Researcher: The site on our target, a STAS-like domain-containing protein from Thermotogota, features a tryptophan on a helix rich in basic residues.

The target sequence is: MRMILNLRELVGVKYSSSLEDAFQVYDTIRPLIKNGRALCVDTSGCSLSKLFLREAFCKLYTEFPTKRLKRQLIFRDTNPIVQWRVRKEIRYAIPFYARLHPDNSGKTFSNLSESSDPH

The starting minibinder is: SNDDIYPNYEETAEEQNEQLYLSIKAHIKRGKFDEVSSIIDTLYSELDKGIIEDDVKPYVDRAKADLDYYRKKAGQ

How do they meet?

Modeller: Every structure and outcome here comes from computation, with no measured affinities behind it. The binder's helices gather around that tryptophan, W84, and the target's P80 and I81. The binder's N-terminal loop runs along the target strand I74 to R76.

Researcher: Is the Y9P variant going to bind the target worse?

Modeller: No, it is predicted to bind better, and becomes the best design so far. In the binder's loop, Y9 lies against the target's T66 and I94, with a backbone hydrogen bond to R91. Proline gives up I94 and that bond, keeps T66, and reaches Y61 and I90. Its ring may steady the loop against this largely nonpolar patch.

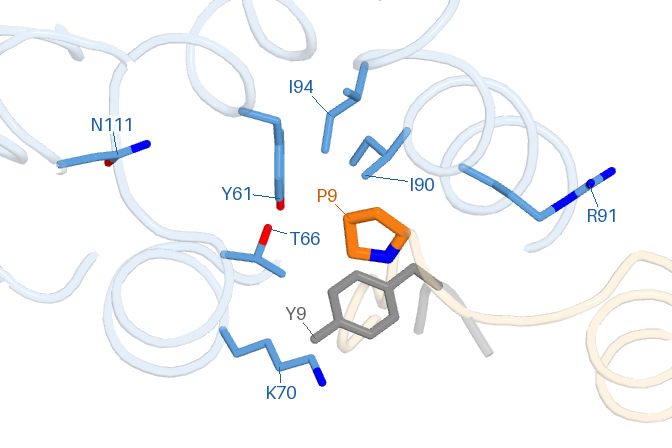
Y9P near Y61, T66, I90 and I94, with the old side chain gray, the new one orange and target residues blue. These views use one predicted model apiece and draw its polar contacts as dashes; the text counts only contacts that most of the models share.

Researcher: Does the Q19L variant hold on to the target more tightly?

Modeller: Seemingly not; its predicted grip stays similar, so Q19 stays. In the binder's first helix, leucine still rests on the target's R87 but cannot hydrogen-bond to it as glutamine does. That bond appears dispensable.

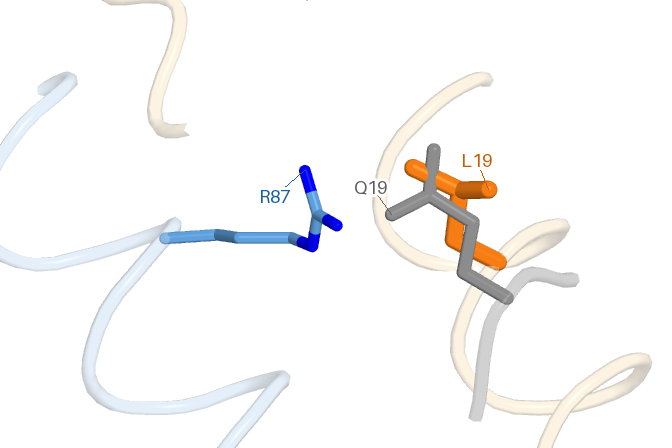
Q19L beside the target's R87.

Researcher: How would N8D change the interaction with the target?

Modeller: It likely wouldn't change it in the predictions, so N8 remains. The loop's hydrogen bond to the target's K70 becomes a salt bridge, perhaps an even trade once the cost of shedding water is paid.

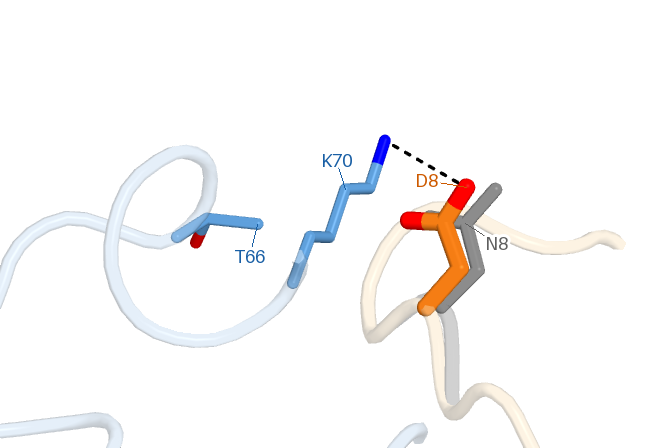
N8D near the target's T66 and K70.

Researcher: Do Y6K and L20M make this binder stickier?

Modeller: No, far less sticky by prediction, and both are dropped. In the loop, K6 touches the target's I74 as tyrosine does, though without a broad ring. In the first helix, M20 keeps W84 but loses P80. Either replacement could be responsible.

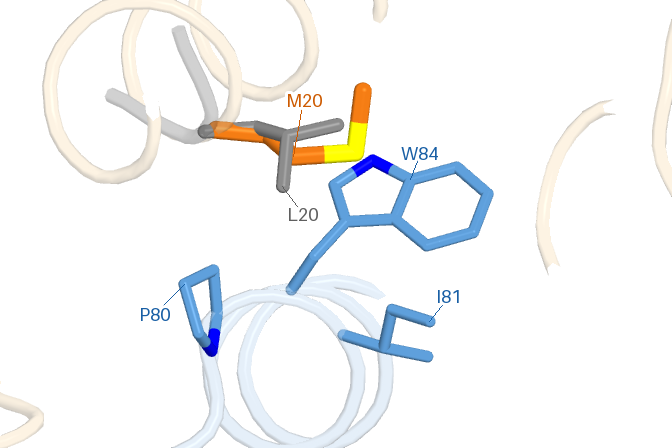
L20M beside the target's P80, I81 and W84.

Researcher: Is the variant with E11A and Q16E going to bind worse?

Modeller: No, about equally in the model, so neither is kept. Loop position 11 only grazes the target's R91 either way. In the first helix, E16 gains a salt bridge with R91 but loses glutamine's hydrogen bond to the R87 backbone, which may cancel out.

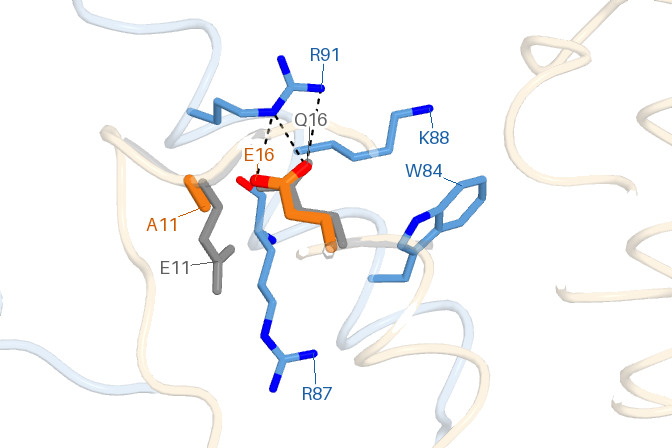
Q16E and E11A near the target's R87, K88 and R91.

Researcher: Does the variant with P7I, Q16T and N17L hold on more tightly?

Modeller: Seemingly yes; its predicted grip improves, making it the best design so far. I7 keeps the loop's contacts with the target's F75 and I90. T16 hydrogen-bonds to R91 instead of the R87 backbone, and L17 swaps a hydrogen bond to W84 for nonpolar packing. Greasy side chains plausibly suit these surfaces, but the credit is shared.

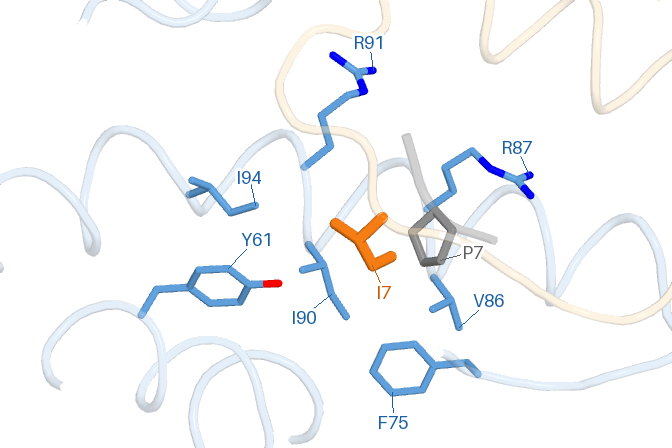
P7I near the target's F75, V86 and I90.

Researcher: How would T12R and S23V change the interaction?

Modeller: They would greatly weaken it, as predicted, and are discarded. The loop's T12 only brushes the target's R91, while S23, in the first helix, sits on P80 and hydrogen-bonds to Q83. The variant has no reliable placement, so charge repulsion from arginine or crowding by valine remains a guess.

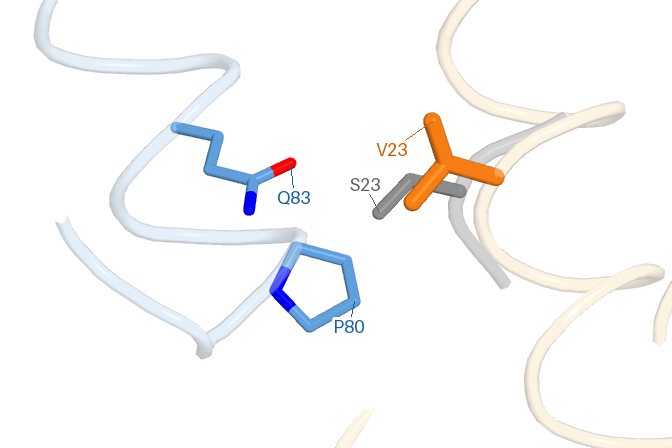
S23V near the target's P80 and Q83, with the variant laid onto the earlier design's pose.

Researcher: Do D3L, Q19W and L20I make the binder stickier?

Modeller: No, the prediction is far less sticky, so none carries forward. L3 retains the backbone bond to the target's D77, and W19 still leans on R87. But I20 loses P80, as does the binder's I24, and L17 leaves W84. The first helix may seat poorly, though no single replacement can be blamed.

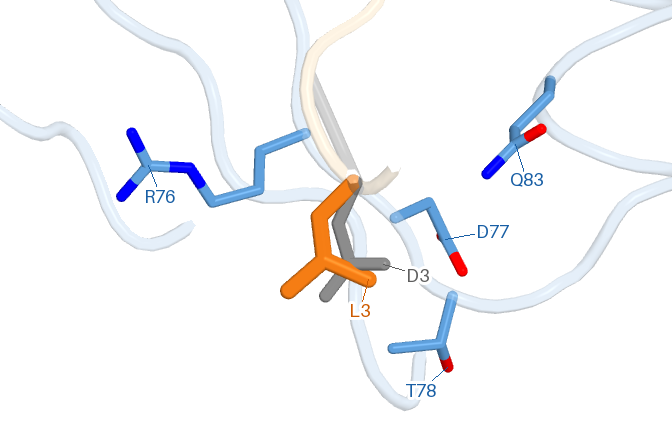
D3L near the target's R76, D77 and T78.

Researcher: Is the variant with D3T and D4Q going to bind worse?

Modeller: Yes, it is predicted to be far worse, and is set aside. T3 preserves the contacts with the target's D77 and T78. Q4 still touches I74 but loses the salt bridge with R76. Removing negative charge beside that arginine may hurt, though the replacements are not separated.

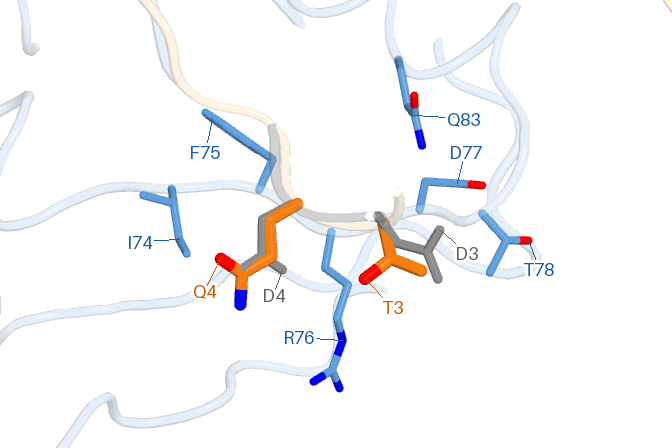
D3T and D4Q along the target's I74 to T78.

Researcher: Does the variant with N2Q and T16E hold on more tightly?

Modeller: Seemingly yes, going by the model, and it is now the best design so far. Loop position 2 goes from skimming the target's Q83 to no lasting contact. E16 turns threonine's hydrogen bond with R91 into a salt bridge, hydrogen-bonds to W84, and bonds to R87 through backbone. The binder's E11 also pairs with R91. Acids suit this basic helix, although N2Q may contribute.

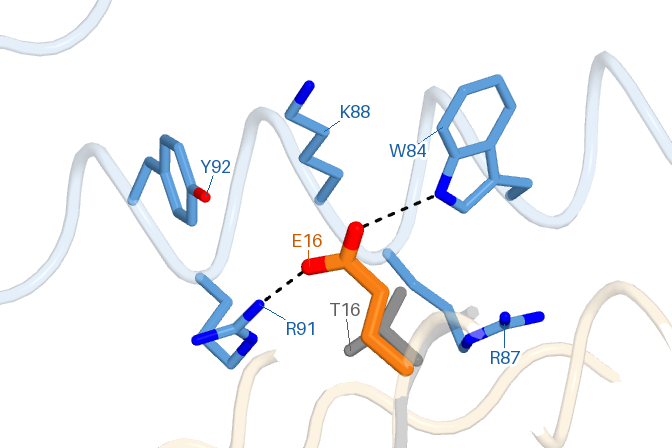
T16E among the target's W84, R87, K88 and R91.

Researcher: How would E16Q and L43A change the interaction?

Modeller: They would be expected to weaken it, so neither stays. Q16 loses the target's W84, K88 and R91, and the binder's E11 loses its salt bridges. In the second helix, L43 covers I81 and W84, whereas alanine hardly reaches I81. Lost charge and lost packing could each matter.

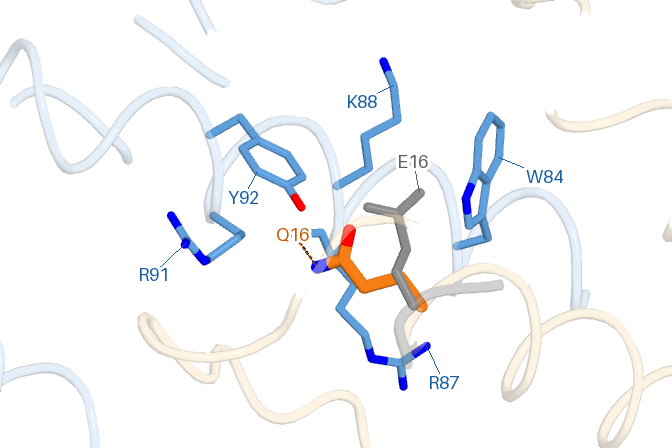
E16Q near the target's W84, R87 and R91.

Researcher: Do A13Y, E16A and L17F make the binder stickier?

Modeller: No, far less sticky in the predictions, and all are dropped. These first-helix replacements enlarge a residue grazing the target's R91, remove the glutamate paired with it, and put a ring where leucine meets W84. No trustworthy pose emerges, so contacts cannot settle the cause.

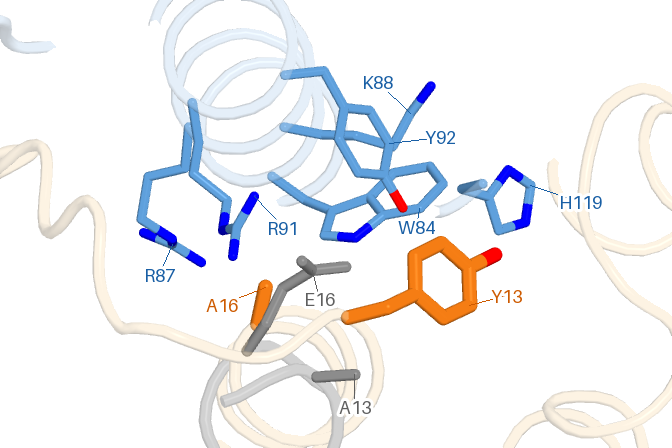
E16A and A13Y near the target's W84, R91 and Y92.

Researcher: Is the variant with P9L and E46I going to bind worse?

Modeller: Yes, far worse as modelled, so it is left behind. P9 rests on the target's T66 and I94, and the second helix's E46 forms a salt bridge with R85. Leucine would free the loop and isoleucine cannot pair with arginine, but the variant's placement is too uncertain to say more.

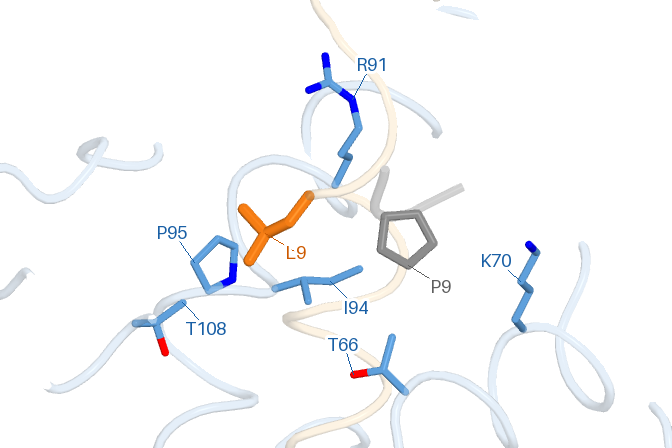
P9L near the target's T66 and I94, with the variant laid onto the earlier design's pose.

Researcher: Does the P9I variant hold on more tightly?

Modeller: Seemingly not; its predicted grip loosens sharply, so proline stays. Isoleucine keeps the target's T66 and I94 and even adds Y61. Yet the binder's E11 loses its salt bridge to R87, and E16 its hydrogen bonds to W84 and R87. This suggests that proline matters for the loop's shape more than for its own packing.

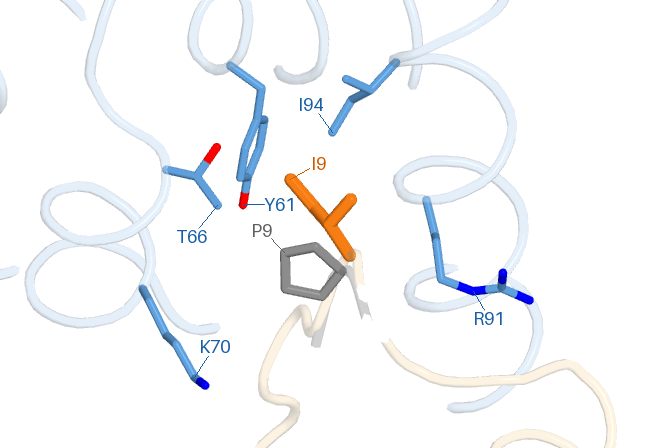
P9I near the target's Y61, T66 and I94.

Researcher: How would Q2H and L17V change the interaction?

Modeller: They would weaken it, by prediction, and are not kept. H2 merely skims the target's Q83, while V17 largely loses leucine's contact with W84. Valine is probably too short, though it is not isolated here.

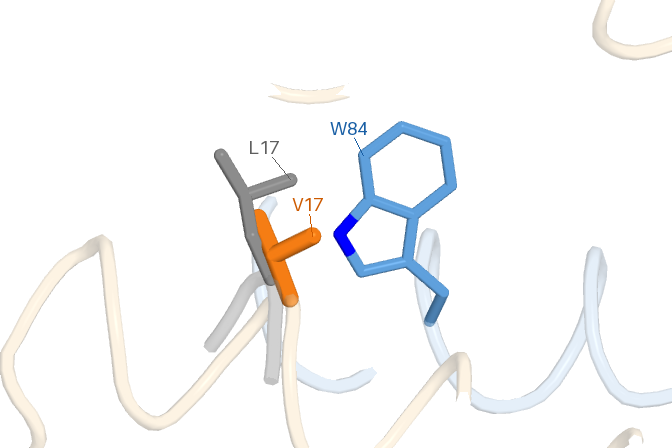
L17V beside the target's W84.

Researcher: Do D4Y, E16Q and H27R make the binder stickier?

Modeller: No, about equally sticky in the model, so the best design so far stands. Y4 trades the salt bridge with the target's R76 for packing on C40 and R76, and keeps I74. Q16 loses W84 and R91, while R27 retains the first helix's contacts with T78 and P80. Gains may offset losses, but neither acid appears indispensable.

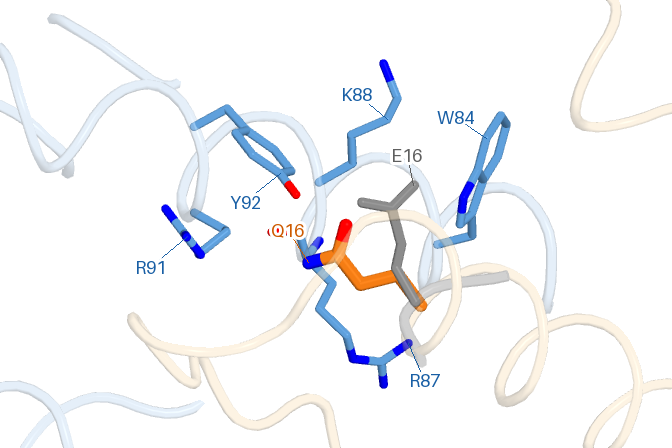
E16Q near the target's R87, K88 and R91.

Researcher: Which design is best overall?

Modeller: The one carrying N2Q, P7I, Y9P, Q16E and N17L relative to the start. It is predicted to bind far better than the starting design, with a confidently modelled interface.

Its sequence is: SQDDIYINPEETAEEELEQLYLSIKAHIKRGKFDEVSSIIDTLYSELDKGIIEDDVKPYVDRAKADLDYYRKKAGQ

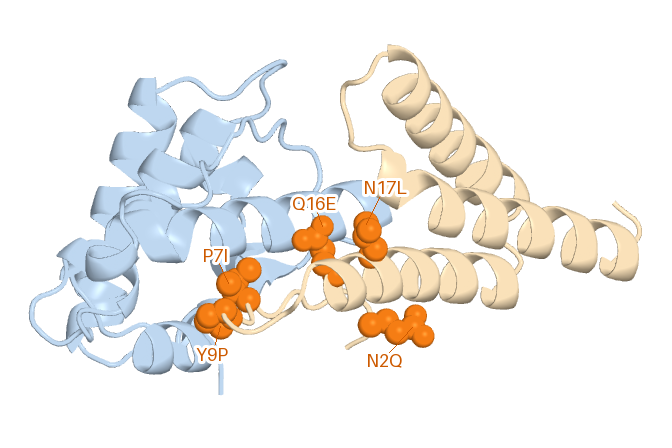
The whole final complex, with the target pale blue, the binder pale orange and side chains that differ from the start as orange spheres.

Researcher: What does this target want from a binder?

Modeller: The predictions favor a loop whose backbone pairs with the target's F75 and D77, with nonpolar I5 and I7 against F75 and V86, and proline at binder position 9. They favor leucines at 17, 20 and 43 around the target's W84, with the binder's I24 and I39 on P80. Acids at binder positions 4, 11, 16 and 46 complement the target's arginines, though those at 4, 11 and 16 can be exchanged in some combinations.

The clearest thing to avoid is isoleucine in place of P9. Combined replacements also caution against shortening L17 or L43, reshaping L20, or removing the acids at 3 and 4 together. An extra contact or salt bridge does not by itself bring stronger predicted binding.